A surface that sets greasy helical side chains beside a cluster of carboxylates poses a chemical problem: a binder has to cover the nonpolar part without leaving charges or backbone groups stripped of water and unpaired. Such a surface was the site here, on a carrier domain-containing protein from Rhodobacterales, and the binder was an antibody Fv. All structures and binding outcomes below are computer predictions, not measurements.

Target: MPENTVSDQAMRAFLRSSVARIAKRPVEEIDDETPIQDYGLTSLEVVILSGSLEDEFGLEIDPALVFEFRTIDLVCERLAGDRG

Starting design: VH: QVQLVQSGAELKKPGSSVKVSCKASGYTFTKGFMNWVKQAPGQGLEWIGRIHPGTGNTHYNQDFKDKATLTVDKSTNTAYMELSSLRSEDTAVYYCARNIPFFLSDWGQGTLVTVSS VL: DIQMTQSPSTLSASVGDRVTITCKASENIIILFSWYQQKPGKAPKLLIYGAYLLYTGVPSRFSGSGSGTDFTLTISSLQPDDFATYYCGQFFIRSGTFGQGTKVEVK

A model of the two together, with the target as the first chain:
Amino acid sequence: MPENTVSDQAMRAFLRSSVARIAKRPVEEIDDETPIQDYGLTSLEVVILSGSLEDEFGLEIDPALVFEFRTIDLVCERLAGDRG
Amino acid sequence: QVQLVQSGAELKKPGSSVKVSCKASGYTFTKGFMNWVKQAPGQGLEWIGRIHPGTGNTHYNQDFKDKATLTVDKSTNTAYMELSSLRSEDTAVYYCARNIPFFLSDWGQGTLVTVSS
Amino acid sequence: DIQMTQSPSTLSASVGDRVTITCKASENIIILFSWYQQKPGKAPKLLIYGAYLLYTGVPSRFSGSGSGTDFTLTISSLQPDDFATYYCGQFFIRSGTFGQGTKVEVK
């Protein structure tokens, strides 16, 4: 479904941009495979980031899943699976 | 500056319905959930549910899923809560509240709904 | 649903007192916990988010602590403006819930 692919790219772009802002780094330095906390985000900041994703896209994300999915890639793969 | 301005007080008879409005300004209405909270006279706060204006997605407290219906009008940046089959225990002040992730940061002034014969 | 239990329900205090209010969640909510202040006839206001972070404009005499299930709001030196009802809340898991409230009133 092309629409799922487009939504996935929007989620990844939002997460990269949000991580970059919090970590005070250029968005070009943020990649989808590096653990988000390796950019220096605290655990609270990571959980708040997941809530920001909910707010941006109108999703419901189990908070416990934040601690299971450490990278932008894994978060987006899980959310695509849940929507599939 | 975020502002949430609610519609005025309502006096209703049992069995009727009411629709409370909450007009938002000072932020992007379609990003973030709008929440609704009940406070019966002399009582604490009770979360009713939330709606995402961008997608229409809703989440309800189980106690309110057959009582409250949440909607939005994106063209006017207005959220609505409709309460059906009104009873005396529905008498309360109802607040809209926008969240930042996980926290209710901005609140409307409240709308008193009184249900009496 | 997560139950939020506040203690005490009512607290009598004088200006200058140290005030402590507790809230217990029935499940682990990490630090996704907040405190709200409400004065009669007014909407609630967010005081503390993330269990211990002061929201914009909140005086430094307010502080929060705790994680997991046990959370505390402290007012280090009570001021006349602090007589109000305080609610804990969580909007993290499933549906949002509030504690039943703690009324802080003049002794």

Heavy- and light-chain residues carry H: and L:, numbered sequentially along each chain, and target residues have no prefix. At the start, the third heavy-chain loop lay over V47, I48, G51 and S52, while the first and second met D55, E56, G58 and E60. The light chain reached L44, V47 and P63. Each trial was built on the working design, the best so far.

Trial 1 combined H:K31Y with L:R94H. The lysine had formed a salt bridge with E56, and the arginine had only grazed E60. The pair was predicted to diminish binding. The tyrosine lay against D55 and E56 without the bridge, the histidine stayed marginal, and H:H59 lost its hydrogen bond to E60. Although H:R50 gained a bridge to E54, giving up positive charge beside an acidic surface probably cost more.

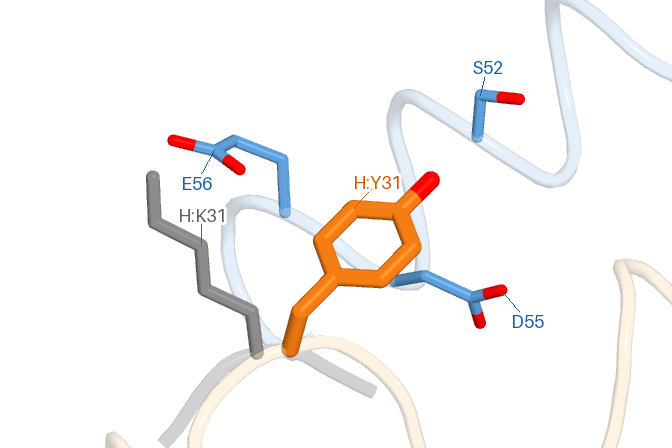
H:K31Y near target S52, D55 and E56, with the old side chain gray, the new one orange and target residues blue. Each close-up shows one of several predicted models, with close polar atoms joined by dashes; the text follows the consensus of the predictions, so the two can differ.

Trial 2 made the single swap H:I100N, at a residue that just brushed D55. This variant was predicted to bind more weakly. The asparagine made no better contact, and H:F33 slipped off D55. The effect may have come through loop shape, but the contacts did not settle it.

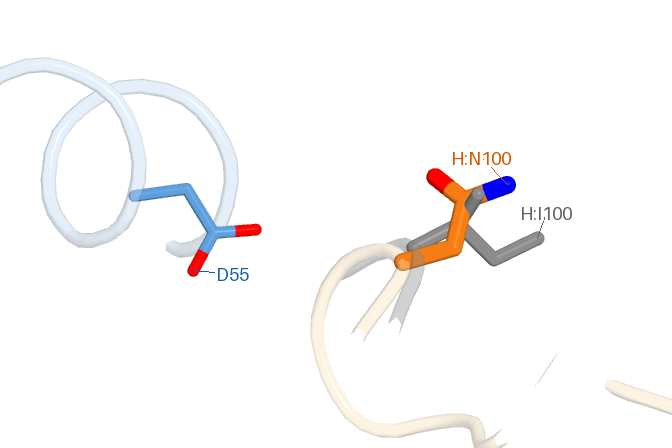
H:I100N beside target D55.

In trial 3, H:F33K, H:F103W and L:L32I replaced residues resting on D55 and G58, on I48, and on V47, respectively. Predicted binding fell sharply, and no reliable complex emerged. Disturbing packing across the site may have been too much, though no one swap could be blamed.

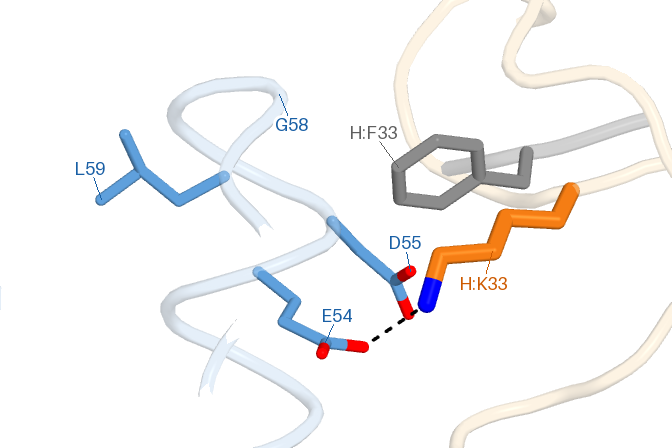
H:F33K near target E54, D55, G58 and L59.

Trial 4 paired H:P101I with H:F102A. The proline had sat against G51 and S52, and the phenylalanine had covered V47, I48 and G51. The result was predicted to bind far more weakly, with no dependable docked structure. Losing both the proline's rigidity and the aromatic cover over the helix was a plausible cause.

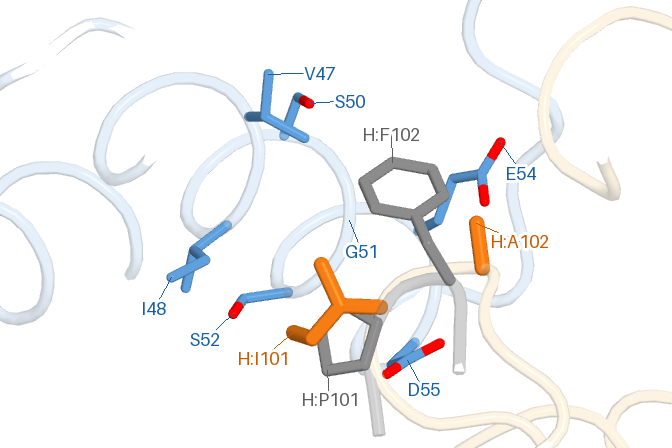
H:P101I and H:F102A along target V47, I48, G51, S52 and D55.

Trial 5 introduced H:G32L, H:T55I and L:F92Y. The glycine had made a backbone-to-backbone hydrogen bond with D55, the threonine had skimmed F57 and G58, and the phenylalanine had leaned on P63. Together the swaps were predicted to diminish binding greatly, leaving the placement uncertain. A leucine may have crowded the close backbone approach, but it was never tested alone.

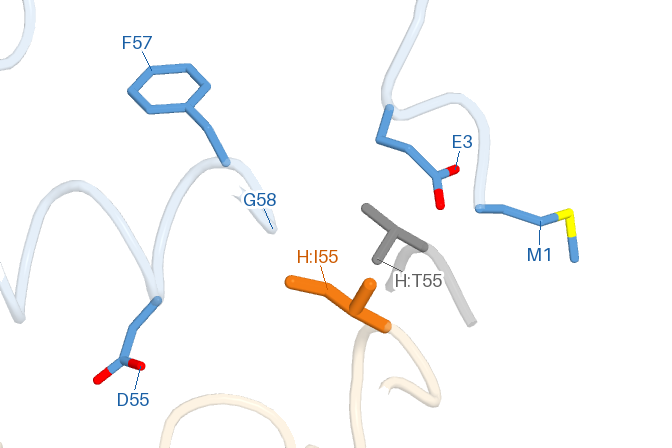
H:T55I near target D55, F57 and G58.

Trial 6 tested H:N99R, where the asparagine had hydrogen-bonded to D55. The swap was predicted to boost binding, and it entered the working design. The arginine formed salt bridges with both E54 and D55. A long cation shared between neighbouring carboxylates apparently outweighed the loss of H:H59's contacts with E60.

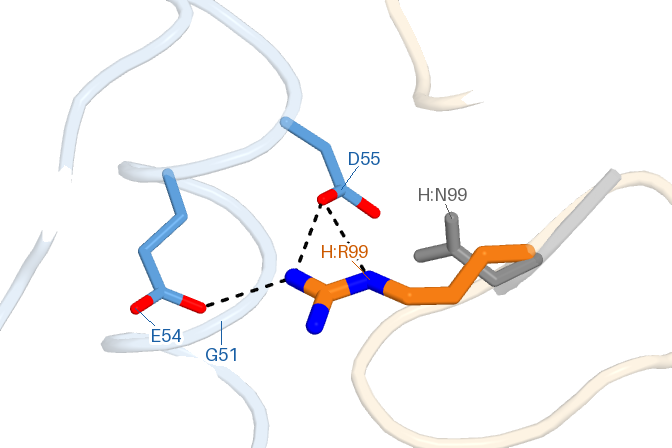
H:N99R near target G51, E54 and D55.

Trial 7 brought in H:H52L and L:I31K. The histidine had lain on G58 and hydrogen-bonded to the backbone of D55 and G58, while the isoleucine had rested on L44. Binding was predicted to weaken. The leucine still met G58 but could not make those bonds, H:G32 lost its bond to D55, and the lysine hardly reached L44. Each swap seemed to offer the wrong polarity for its surroundings.

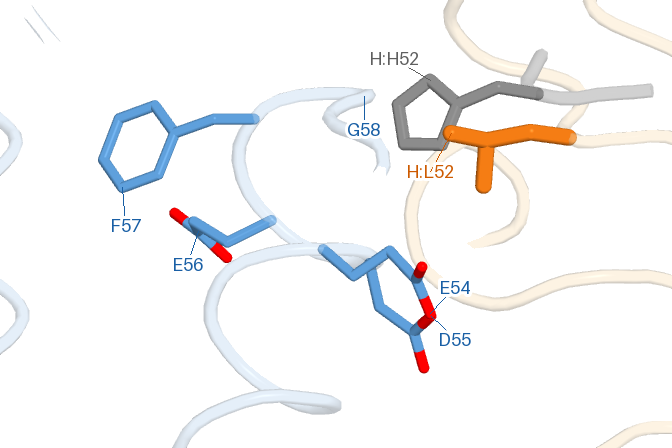
H:H52L near target D55, F57 and G58.

Trial 8 exchanged one cation for another with H:R99K, at the residue bridging E54 and D55. The lysine version was predicted to bind more weakly. It kept both bridges, and H:H59 even regained E60, so the contacts offered little explanation. Arginine's broad, flat guanidinium may engage the acids better than a compact ammonium group.

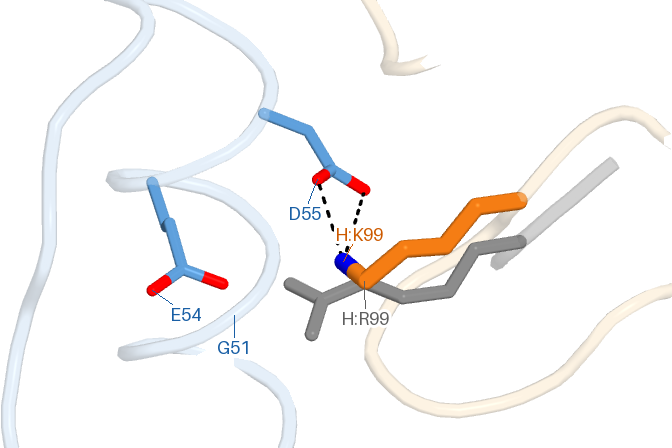
H:R99K near target G51, E54 and D55.

Trial 9 was H:F33G, removing a ring that by then lay across E54, D55 and G58. This swap alone was predicted to diminish binding severely, and the complex could no longer be placed with confidence. The ring probably filled the space over G58, which has no side chain, and glycine may also have loosened the binder's loop.

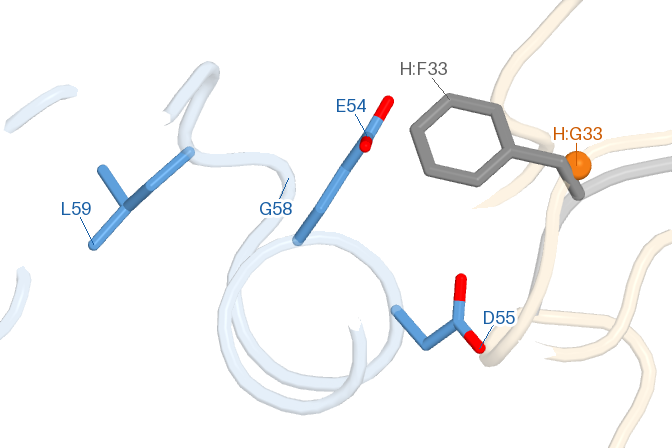
H:F33G near target E54, D55, G58 and L59.

Trial 10 joined H:F102Y to L:I93T. The phenylalanine had covered V47, I48 and G51, and the isoleucine had pressed against E54 and E60. The variant was predicted to bind more tightly, so both swaps were kept. The tyrosine contacted I48, G51 and P63 and hydrogen-bonded to the G51 backbone, the threonine stayed on E60, and H:P101 reached D55. Added hydroxyls likely suited this border between nonpolar and acidic surface, though their shares could not be separated.

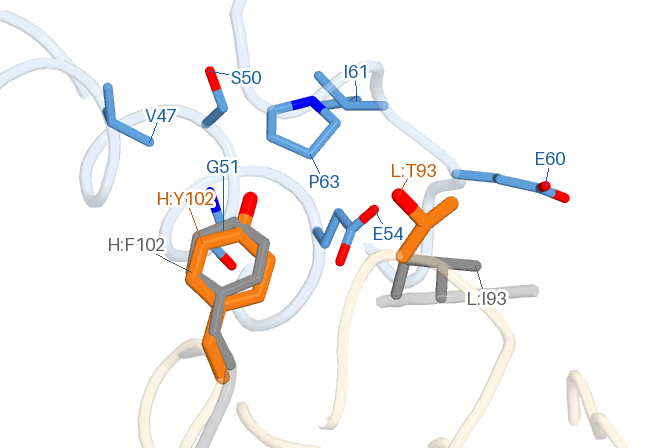
H:F102Y and L:I93T among target V47, G51, E54, E60 and P63.

Trial 11 comprised H:K31R, H:H52N and H:Y102D. These altered the salt bridge to E56, the backbone bonds to D55 and G58, and the ring over I48, G51 and P63. Predicted binding dropped steeply, with no trustworthy arrangement of the partners. An aspartate near E54 in place of an aromatic ring was one suspect, but the other swaps may have contributed.

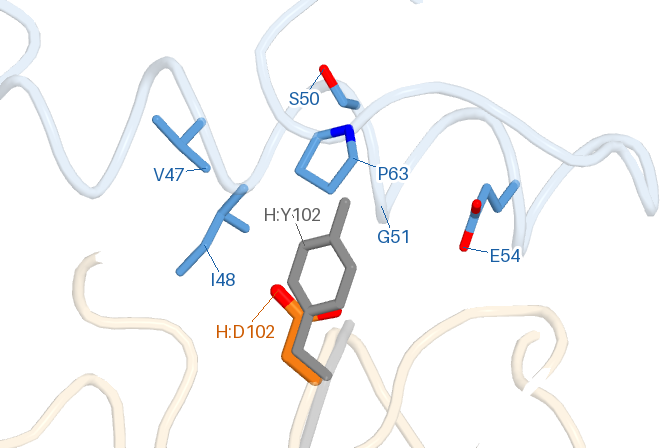
H:Y102D, laid onto the earlier design's pose, near target I48, G51, E54 and P63.

Trial 12 tried H:R50Y, at an arginine in only glancing contact with E54. It was predicted to diminish binding. The tyrosine merely grazed E60, and packing was lost between H:Y102 and I48, L:L32 and P63, and L:T93 and E60. The arginine may have helped through longer-range attraction, or the ring may have nudged its neighbours.

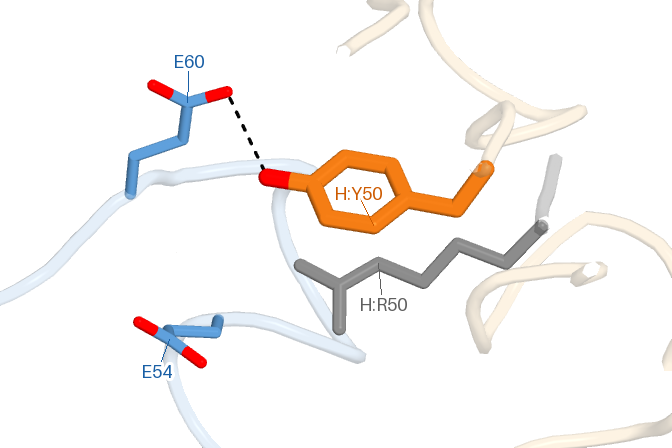
H:R50Y near target E54 and E60.

Trial 13 combined H:H52R, at the histidine bonded to the D55 and G58 backbone, with L:R94N, at an arginine that now formed a salt bridge with E60. This design was predicted to bind much more weakly. The new arginine bonded to the backbone of E54 and L59 instead, the asparagine offered E60 only a neutral hydrogen bond, and L:F92 left P63. The replacement bonds apparently could not make up for the original geometry and charge pairing.

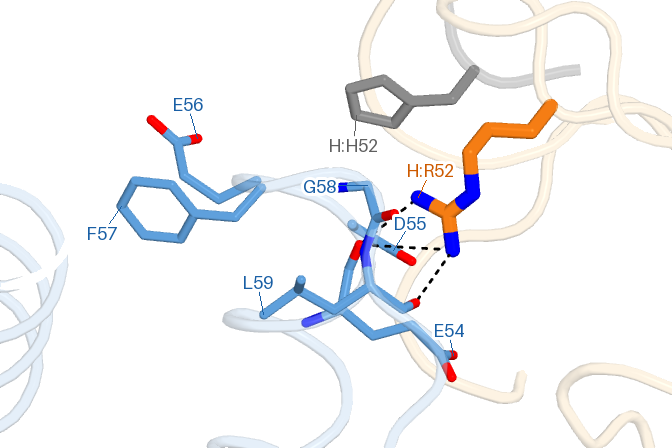
H:H52R beside the target stretch from E54 to L59.

Trial 14 made H:Y102S and L:I31H. The tyrosine had lain over I48, G51 and P63, and the isoleucine over L44. A large loss of binding was predicted. The histidine still met L44 and the light chain gained some packing, but the serine scarcely reached G51 and H:P101 lost D55. A hydroxyl without the ring probably left the helix poorly covered.

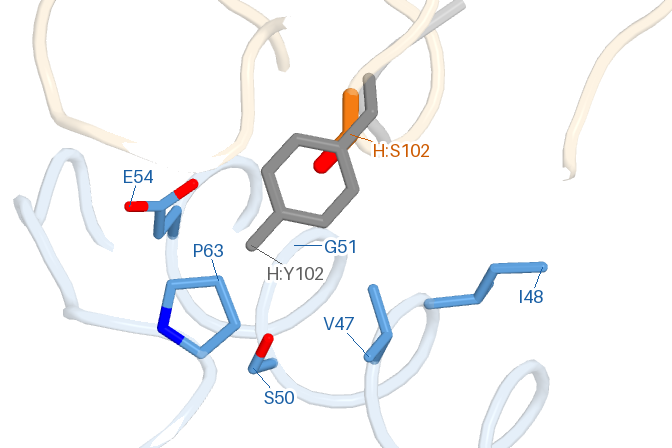
H:Y102S near target V47, I48, G51 and P63.

Trial 15 paired two conservative swaps, H:I100V and L:I31L, at isoleucines that brushed D55 and rested on L44, respectively. They were predicted to boost binding and were carried forward. The valine remained marginal, and the leucine touched L44 more lightly than its predecessor. The contacts did not account for the gain.

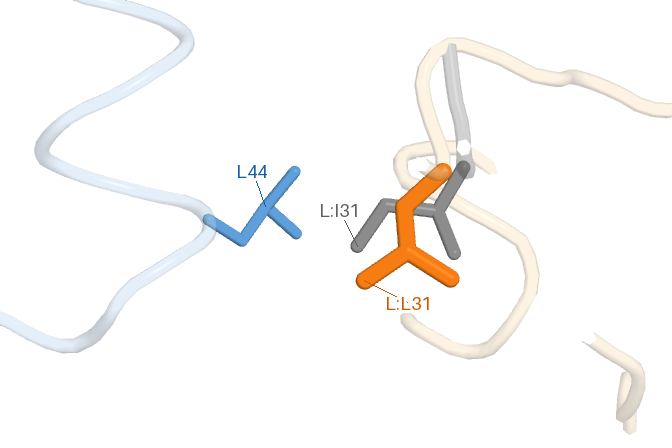
L:I31L beside target L44.

Trial 16 introduced H:T55N, H:P101H and L:L32A. The threonine had skimmed F57 and G58, the proline had lain against I48, G51, S52 and D55, and the leucine had met V47 and P63. The variant was predicted to bind more tightly and became the working design. The asparagine hydrogen-bonded to the F57 and G58 backbone. The histidine kept most of the proline's packing, bonded to S52 and made a backbone-mediated bond with D55. The alanine withdrew to a light touch on V47, perhaps making room for H:Y102, which now covered V47 and bonded to S50 instead of G51. The new polar pairings seemingly outweighed the loss of H:R99's bridge to D55, though no swap was isolated.

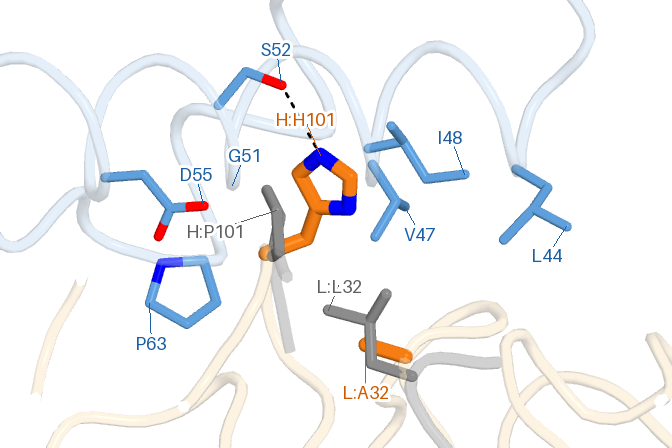
H:P101H and L:L32A near target V47, I48, G51, S52, D55 and P63.

Trial 17 tested L:G50L with L:R94K. The glycine had been just within reach of L44, and the arginine had bridged to E60. The swaps were predicted to diminish binding. The leucine added packing on L44 and I48, but the lysine lay against E60 without a salt bridge, and L:I30 lost V47. The extra nonpolar contact apparently did not repay those losses.

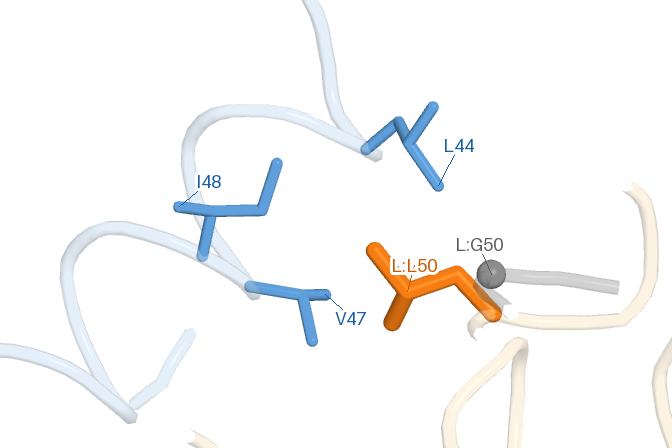
L:G50L near target L44, V47 and I48.

Trial 18 combined H:V100I with H:Y102R. The valine had grazed D55, while the tyrosine had covered V47, S50, G51 and E54 and hydrogen-bonded to S50 and E54. The design was predicted to bind more weakly. The isoleucine packed against D55, and the arginine bridged to E54 and bonded to S50 and the V47 backbone. H:R99 regained its bridge to D55, but packing on V47 and H:H101's contact with G51 were lost. Added charge pairing may have been a poor trade for the ring, although undoing the valine could also have mattered.

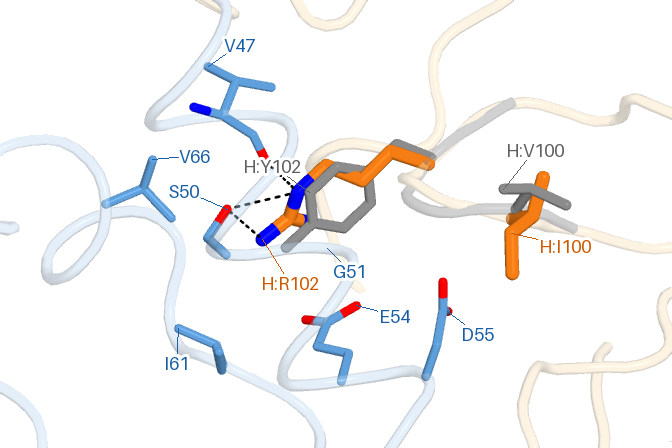
H:Y102R and H:V100I near target V47, S50, G51, E54 and D55.

The best design overall came from trial 16. It carried H:T55N, H:N99R, H:I100V, H:P101H, H:F102Y, L:I31L, L:L32A and L:I93T, had a confidently modelled interface, and was predicted to bind far more tightly than the start.

Final design: VH: QVQLVQSGAELKKPGSSVKVSCKASGYTFTKGFMNWVKQAPGQGLEWIGRIHPGNGNTHYNQDFKDKATLTVDKSTNTAYMELSSLRSEDTAVYYCARRVHYFLSDWGQGTLVTVSS VL: DIQMTQSPSTLSASVGDRVTITCKASENIILAFSWYQQKPGKAPKLLIYGAYLLYTGVPSRFSGSGSGTDFTLTISSLQPDDFATYYCGQFFTRSGTFGQGTKVEVK

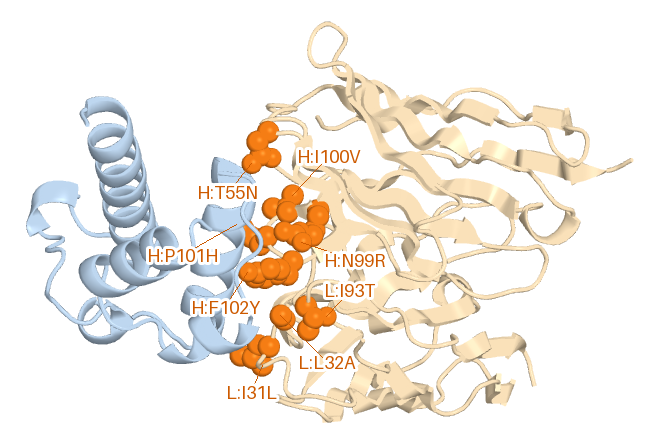
The whole final complex, with the target pale blue, the binder pale orange and side chains that differ from the start as orange spheres.

For this target, the predictions favor rings over the places left open by glycines: phenylalanine at H:33 and histidine at H:52 over G58, and histidine at H:101 and tyrosine at H:102 over G51. Polar groups on the last two can also bond to S50, S52 and E54. The exposed backbone from D55 to G58 calls for closely fitted hydrogen-bond partners, supplied by H:G32, H:H52, H:N55 and H:N57.

The acids favor particular cations, with arginine preferred to lysine at H:99 facing E54, arginines at H:50 and L:94 facing E60, and lysine at H:31 facing E56. The nonpolar edge of L44, V47, P63, V66 and F67 suits hydrophobic light-chain residues such as L:I30, L:L31 and L:F92, while L:32 can be small.

The predictions argue against stripping the rings at H:33 or H:102, replacing H:H52, or neutralizing the cations that face the acids, though several of these lessons rest on grouped swaps. Extra charge or packing is best avoided where it displaces a well-fitted contact.